Substitutions in a minibinder directed at a DUF6894 domain-containing protein

The target is a DUF6894 domain-containing protein from Alphaproteobacteria.

Target sequence: MPRYYFDAYDQSDLTRDEEGIHCDLRSEIQERAIDALPDMARDALPNGPNHDFRIQVRDESDRVVFRATLTLTSEWFEGGPAR

Starting binder sequence: EEEEEEELLRLVFVLYYFFLFDDDDDDEGPDVFARVRVELVVRDADEEEERRNTERLANRLKTRLARVVEERLAELQ

Predicted starting complex, target first:
Amino acid sequence: MPRYYFDAYDQSDLTRDEEGIHCDLRSEIQERAIDALPDMARDALPNGPNHDFRIQVRDESDRVVFRATLTLTSEWFEGGPAR
Amino acid sequence: EEEEEEELLRLVFVLYYFFLFDDDDDDEGPDVFARVRVELVVRDADEEEERRNTERLANRLKTRLARVVEERLAELQ
């Protein structure tokens, strides 16, 4: 059965998935990667001007088969800190 | 020799969340809004089927993000 590894990037911080998960369906791989992004972004809200989160799914040959990226952007609305 | 570069489908959608930092009756401090840009790269060839699948994935992400944002706003208020 194929096993897939879900590496998580929080800006420059990489957390490699050394355990992996058995997945039979491509849709399952995509859904798991998608579901991880909000959880990663949770603690970054509402801080930080820019935060990039990425989940890259690798197969056992270390080839990337799916990638999802979430970008959070924070901007000063009131014209910025002019004081 | 190598066309493993299957058709990559990129879908980008942007969600806007406006965070309102309201500490006092007065408005001080920065107003922050979050613009969430999501980029999905899918390695598939069937465009019409993948468009529906991508829409489903985008909706799944939007629903979950909205919940996370609401929880954080309530926590900060």

All structures and effects on binding described here are computed estimates, and none has been measured.

Design 1 introduces L57D into the binder helix, where Leu57 packs against target Gln30, Glu31 and Ile34. Assuming the binder acquires this substitution, the complex is predicted to be less stable. No reliable binding pose emerges. Aspartate is short and a poor helix former, and probably cannot cover Ile34 as leucine does. The starting sequence remains the baseline.

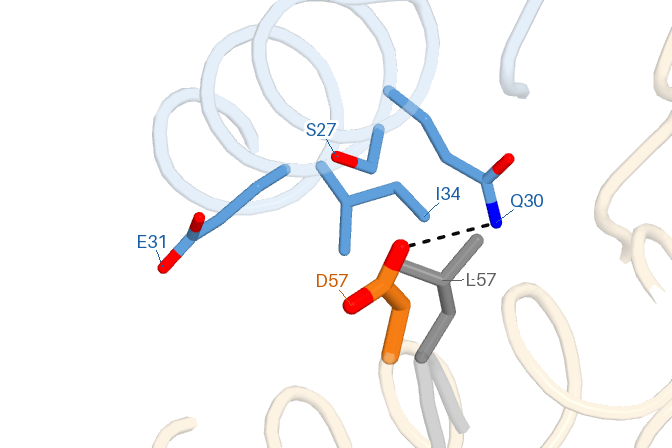
L57D near target Gln30, Glu31 and Ile34, with the old side chain in gray, the new one in orange and target residues in blue. Each close-up shows one of several predicted models, with close polar atoms joined by dashes; the text counts only contacts that most of the models share.

Design 2 combines L57Q with L61I. Binder Leu61 lies a helical turn beyond Leu57 and rests on target Ile34 and Pro38. The pair is classified as reducing predicted affinity and is dropped. The binder again cannot be placed with confidence. A polar residue at 57 or a beta-branched one at 61 could disturb the packing around Ile34, but their effects cannot be separated.

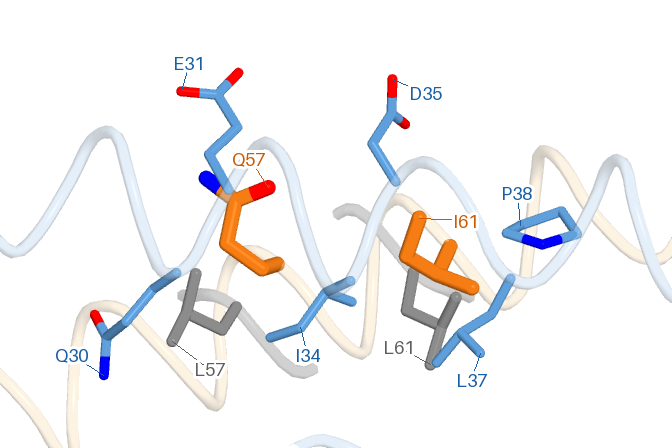
L57Q and L61I near target Gln30, Glu31, Ile34 and Pro38.

Design 3 makes R37Q and E39K in the binder's second strand, where Arg37 and Glu39 form backbone hydrogen bonds with target Thr71 and Thr69. With both substitutions, predicted affinity stays about where it was. The strand pairing slips by two residues, so that Gln37 bonds to Thr73 and Lys39 to Thr71. Binder Phe33 gains a backbone bond to target Phe77, while binder Arg35, Val41 and Arg43 lose hydrogen bonds. One register seems to serve about as well as the other, and the baseline is unchanged.

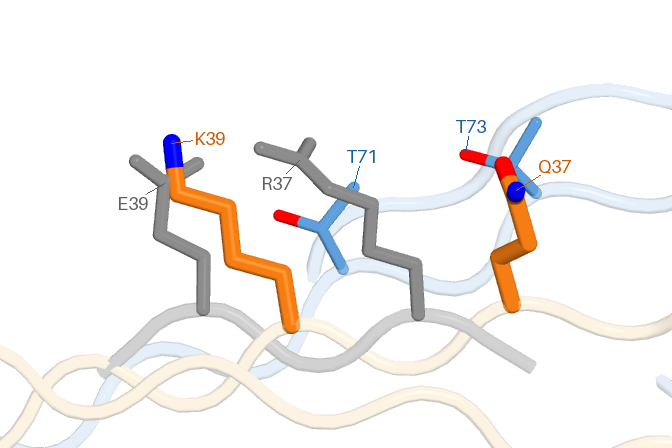
R37Q and E39K beside target Thr71 and Thr73, with the old binder laid onto the new pose.

Design 4 carries F33A in the same strand, where Phe33 only grazes target Thr73, Ser74 and Glu75. All told, this variant is predicted to bind more strongly. Ala33 forms a backbone hydrogen bond with Glu75 and packs against target Phe77. Removing a bulky, little-used ring probably lets the two strands lie closer together. This design becomes the baseline.

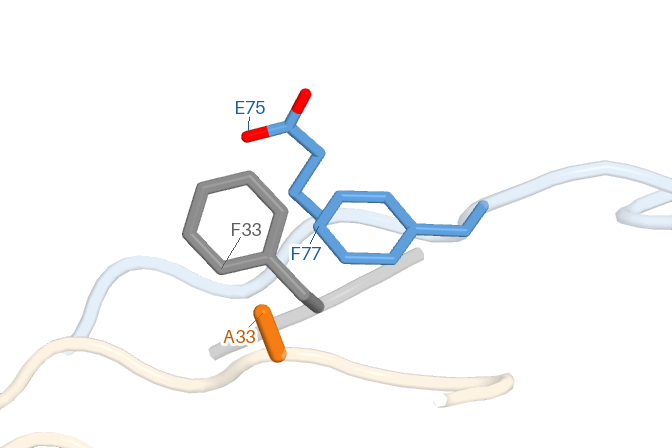
F33A beside target Glu75 and Phe77.

Design 5 adds A34V at the next position, where Ala34 makes only slight contact with target Leu72, Thr73 and Ser74. Set against the baseline, the variant is a stronger predicted binder. Val34 packs on target Pro46, and binder Val32, Val36 and Leu57 gain contacts with Pro46, Leu72 and Phe66, respectively. Valine suits a strand and plausibly fills nonpolar space that alanine leaves open. The baseline now holds F33A and A34V.

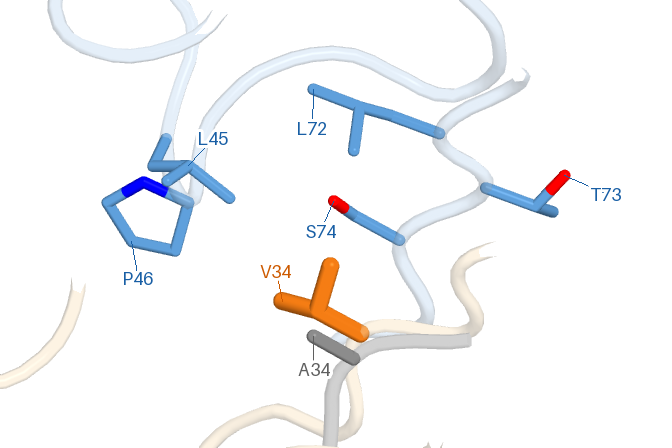
A34V among target Leu45, Pro46, Leu72, Thr73 and Ser74.

Design 6 tests V41L. Binder Val41, farther along the strand, packs on target Arg67 and shares a backbone hydrogen bond with it. Modelled binding holds steady. Leu41 keeps both interactions, although binder Leu57 leaves target Phe66. The hydrogen bond needs no particular side chain, and either aliphatic residue appears able to lie along the arginine. The substitution is set aside.

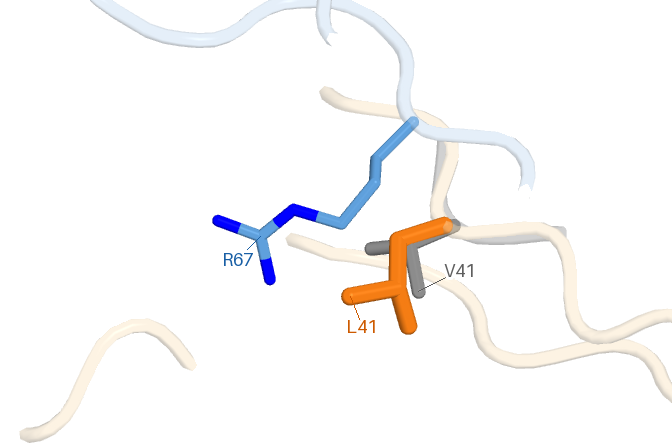
V41L beside target Arg67.

Design 7 places F21L in a binder loop, where Phe21 touches target Trp76 and Pro81. Should the binder acquire it, the complex is expected to be about as stable as before. Leu21 retains Trp76 but not Pro81, suggesting that the contact with the target's tail contributes little. Phe21 is kept.

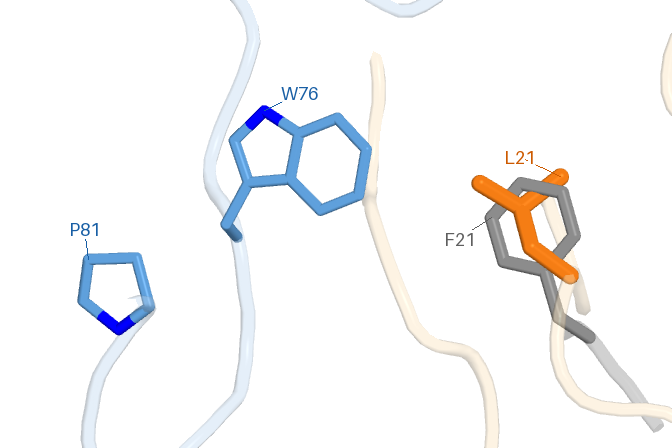
F21L near target Trp76 and Pro81.

Design 8 pairs D23G with V41L. Binder Asp23 is a loop residue without lasting target contact, and Val41 lies against target Arg67. The prediction classifies the pair as affinity-neutral. Gly23 is likewise unengaged, Leu41 preserves the Arg67 interactions, and binder Leu57 again loses target Phe66. The result resembles V41L alone, and neither substitution is adopted.

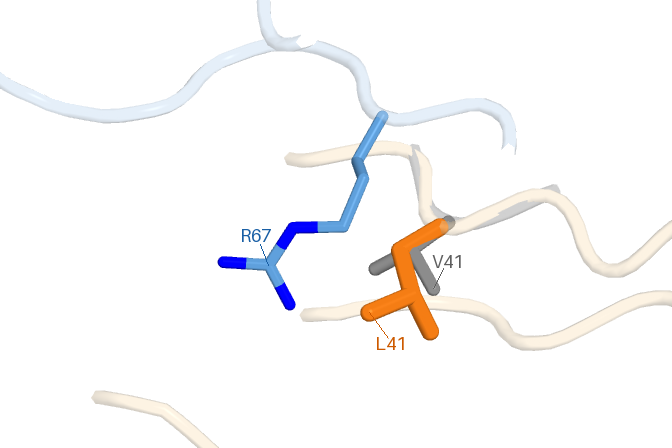
V41L beside target Arg67 in design 8.

Design 9 isolates D23G, at the loop position that makes no steady contact with the target. With this substitution, computed affinity is essentially unchanged. Gly23 gains no partner, so the lost charge and added flexibility probably lie too far from the interface to matter. The baseline stands.

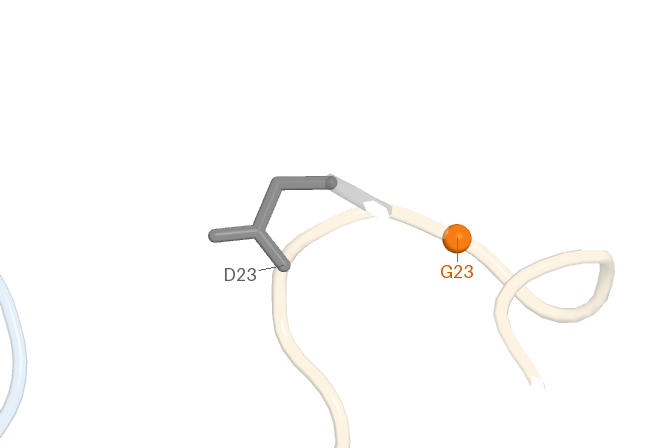
D23G, with the old binder laid onto the new pose and no target residue close enough to draw.

Design 10 introduces L40F in the second strand, where Leu40 packs on target Phe66 and Ala68. Overall, the variant is predicted to bind much as the baseline does. Phe40 keeps both partners and also reaches target Ile34. This nonpolar site evidently has room for a ring without rewarding it, and Leu40 stays.

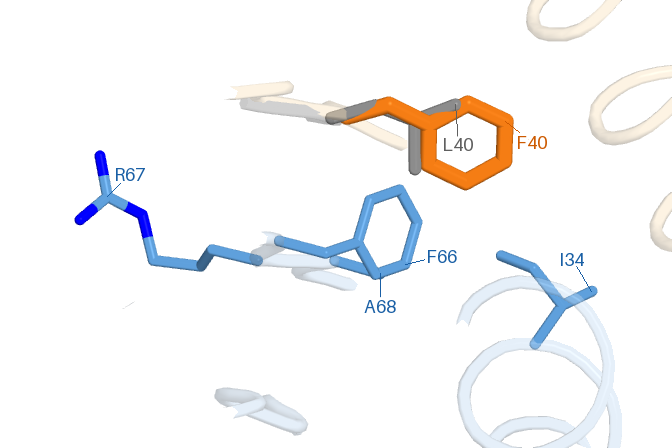
L40F among target Ile34, Phe66 and Ala68.

Design 11 combines V32F and D44G. Binder Val32 packs on target Pro46 and Trp76, while Asp44, in the loop after the strand, brushes target Arg26. Relative to the baseline, this is an equivalent predicted binder. Phe32 adds contacts with target Ser74 and Glu75, and Gly44 has no steady partner. Binder Val38 and Leu65 gain target Leu70, and binder Glu6 forms a salt bridge with target Arg63, but binder Phe19 and Val34 lose Pro46. Gains and losses may cancel, and the pair is not retained.

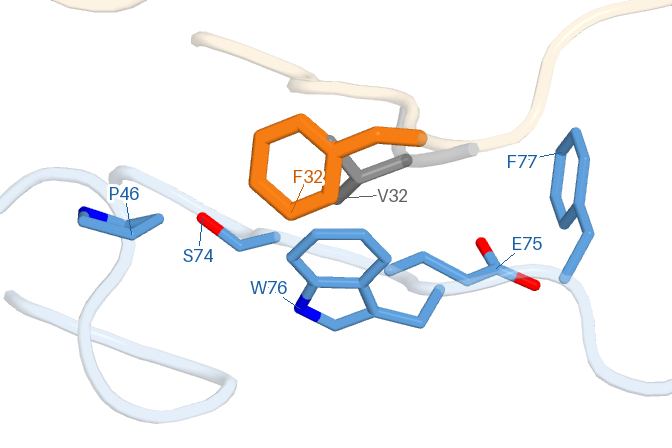
V32F near target Pro46, Ser74, Glu75 and Trp76.

Design 12 tries F19H in the binder's first strand, where Phe19 packs on target Pro46. Binding drops in the prediction. His19 holds no steady contact, and binder Val32 and Val34 also leave Pro46, although binder Val69 gains target Leu45. The more polar ring probably supports this hydrophobic cluster less well. Design 11 sheds some of the same contacts without penalty, so their loss may not be the whole cause. Phe19 remains.

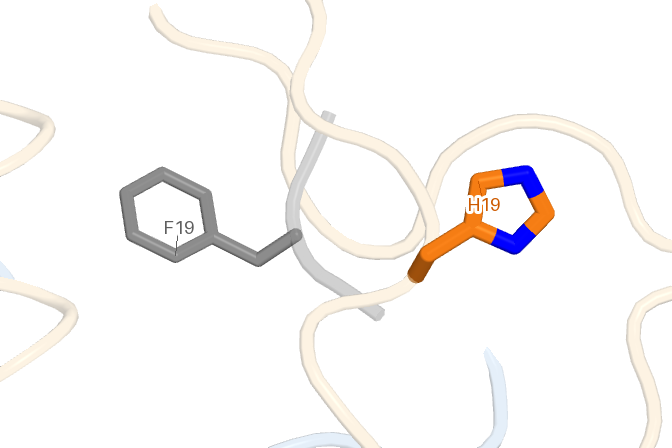
F19H, with the old binder laid onto the new pose and no target residue near enough to show.

Design 13 makes L57E. In the current baseline, binder Leu57 touches target Gln30, Glu31, Ile34 and Phe66. Given this substitution, the modelled complex is about as stable as before. Glu57 still packs on Glu31 and Ile34, despite sharing the charge of Glu31. Elsewhere, binder Phe19, Val32 and Val34 lose target Pro46, while binder Phe18, Val38 and Asn53 gain target Phe77, Leu70 and Ser27, respectively. Glutamate is longer and more helix-compatible than aspartate, which may explain the contrast with L57D, though the baselines also differ. Leu57 is kept.

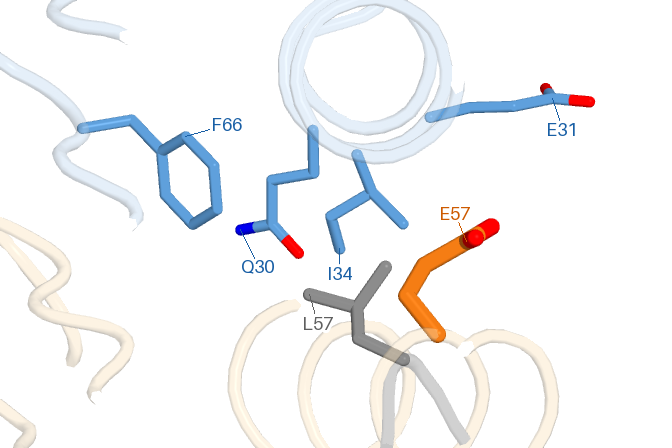
L57E near target Gln30, Glu31, Ile34 and Phe66.

Design 14 joins D44G with V69I. Binder Asp44 lightly touches target Arg26, and Val69, in the helix, just reaches target Leu45. The combination is classed as neutral for predicted affinity. Gly44 still skims Arg26, and the longer Ile69 packs on Leu45. Binder Val38 and Leu65 gain target Leu70, and binder Arg72 gains target Arg42, but binder Phe19, Val32 and Val34 lose target Pro46. Packing appears to be redistributed with no net benefit, and the baseline holds.

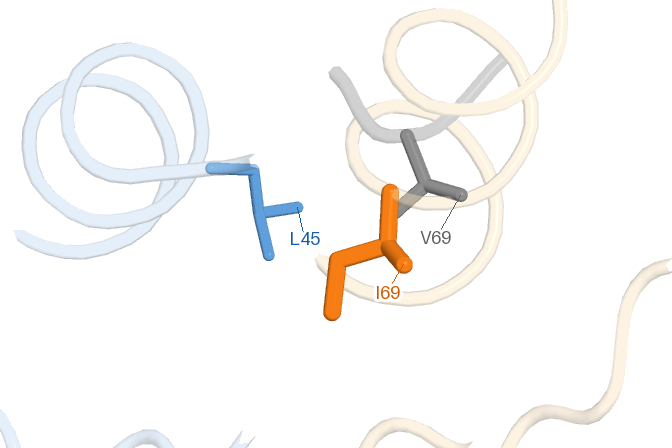
V69I beside target Leu45.

Design 15 shortens a side chain in the binder helix with E71D, where Glu71 forms a salt bridge with target Arg42. With aspartate in place, predicted affinity remains about level. Asp71 makes no lasting target contact. The bridge is probably worth little, as is common for ion pairs exposed to water. The substitution is not carried forward.

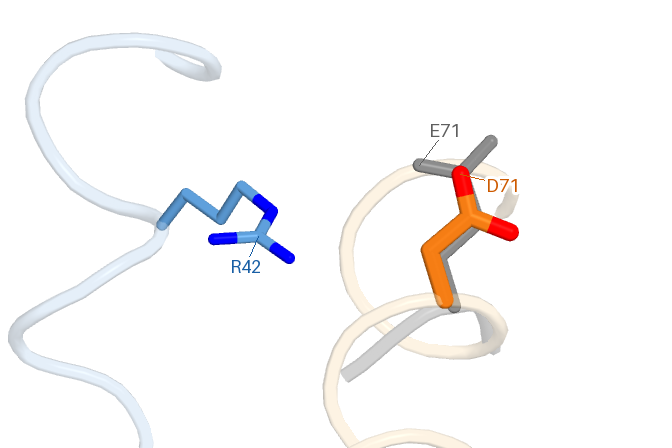
E71D near target Arg42.

Design 16 combines Y17L and V41L. Binder Tyr17, in the first strand, has no steady target contact, and Val41 pairs with target Arg67. Taken together, the substitutions are predicted to strengthen binding. Leu17 packs on target Leu45, and Leu41 maintains the Arg67 interactions. Binder Val34 gains target Leu72 and binder Arg64 gains target Pro38, while binder Val32 leaves target Pro46. Because V41L alone is neutral on this baseline, Y17L is the likely source, perhaps because leucine fits against Leu45 better than the long, polar-tipped tyrosine. Y17L is not tested alone, and both substitutions enter the baseline.

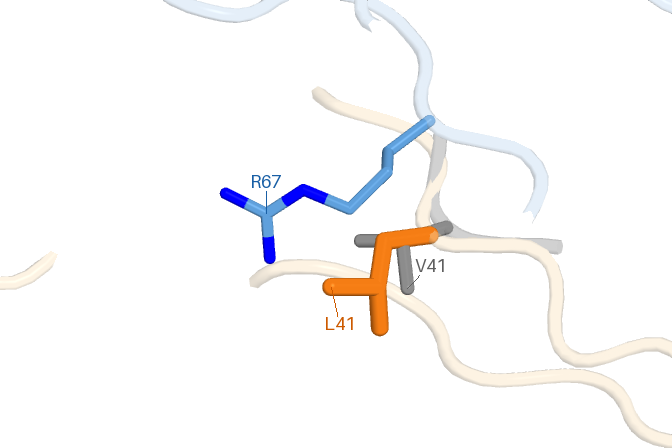
V41L beside target Arg67 in design 16.

Design 17 introduces A58E in the binder helix, at an alanine with no persistent target contact. Compared with the baseline, the variant is a far weaker predicted binder. Glu58 does not engage the target either, but the pose shifts. Binder Leu17 and Phe19 lose target Leu45, Phe19 also loses Pro46, and binder Ala33 and Val34 form new contacts around target Trp76 and Phe77. The effect is presumably indirect, with a larger, charged residue perhaps upsetting how the helix packs within the binder. Ala58 is retained.

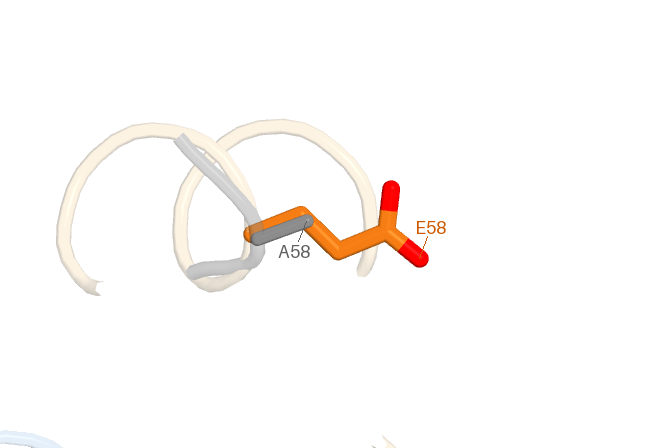
A58E, with no target residue close enough to draw.

Design 18 tests D44G alone, in the loop where binder Asp44 grazes target Arg26. Modelled binding falls. Gly44 still grazes Arg26 and binder Val69 gains target Leu45, but binder Leu17 and Phe19 lose Leu45, and Phe19 loses target Pro46. The local contacts do not explain this. A looser loop may unsettle the distant packing, but D44G appears in two neutral pairs on the previous baseline, so its cost seems to depend on context. It is not adopted.

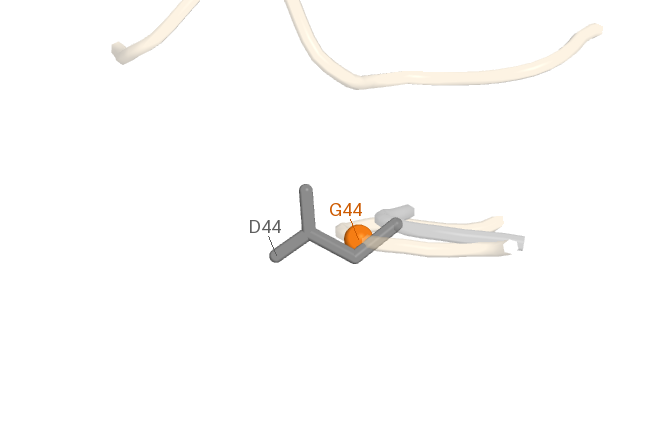
D44G, with no target residue near enough to show.

The best design overall is design 16, which carries Y17L, F33A, A34V and V41L. It is predicted to bind far better than the starting sequence, with a confidently modelled interface.

Final binder sequence: EEEEEEELLRLVFVLYLFFLFDDDDDDEGPDVAVRVRVELLVRDADEEEERRNTERLANRLKTRLARVVEERLAELQ

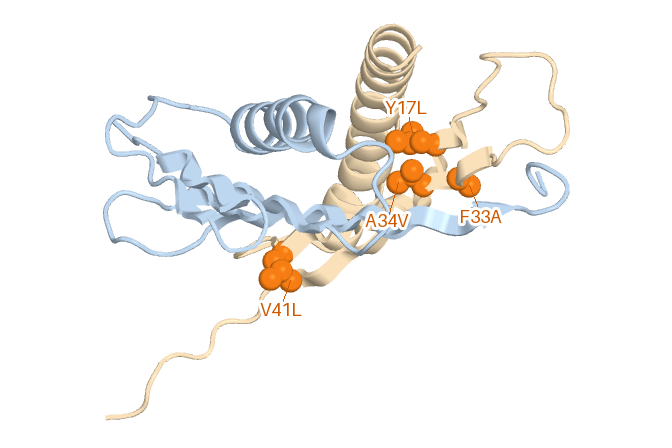
The whole final complex, with the target in pale blue, the binder in pale orange and side chains that differ from the start as orange spheres.

The predictions favor a binder whose strand, at positions 31 to 43, pairs through its backbone with the target strand from Val65 to Phe77. They favor a small residue at binder position 33 and valine at 34, with nonpolar residues at 36, 40 and 42 covering target Leu72, Leu70, Ala68 and Phe66. Leucine or phenylalanine serves at 40, and valine or leucine at 41. Target Leu45 and Pro46 are best met by a hydrophobic cluster of binder Leu17, Phe19 and Val34.

Along the target helix, the favored design lays binder Leu57, Leu61, Leu65 and Val68 over Ile34 and Pro38, with binder Arg60 and Arg64 pairing with target Asp35. Glutamate is tolerated at 57, and the salt bridge from 71 appears dispensable. The predictions disfavor aspartate at 57, the L57Q and L61I pair, histidine at 19, glycine at 44 in the final background and, most strongly, glutamate in place of Ala58, even though that position makes no steady contact with the target.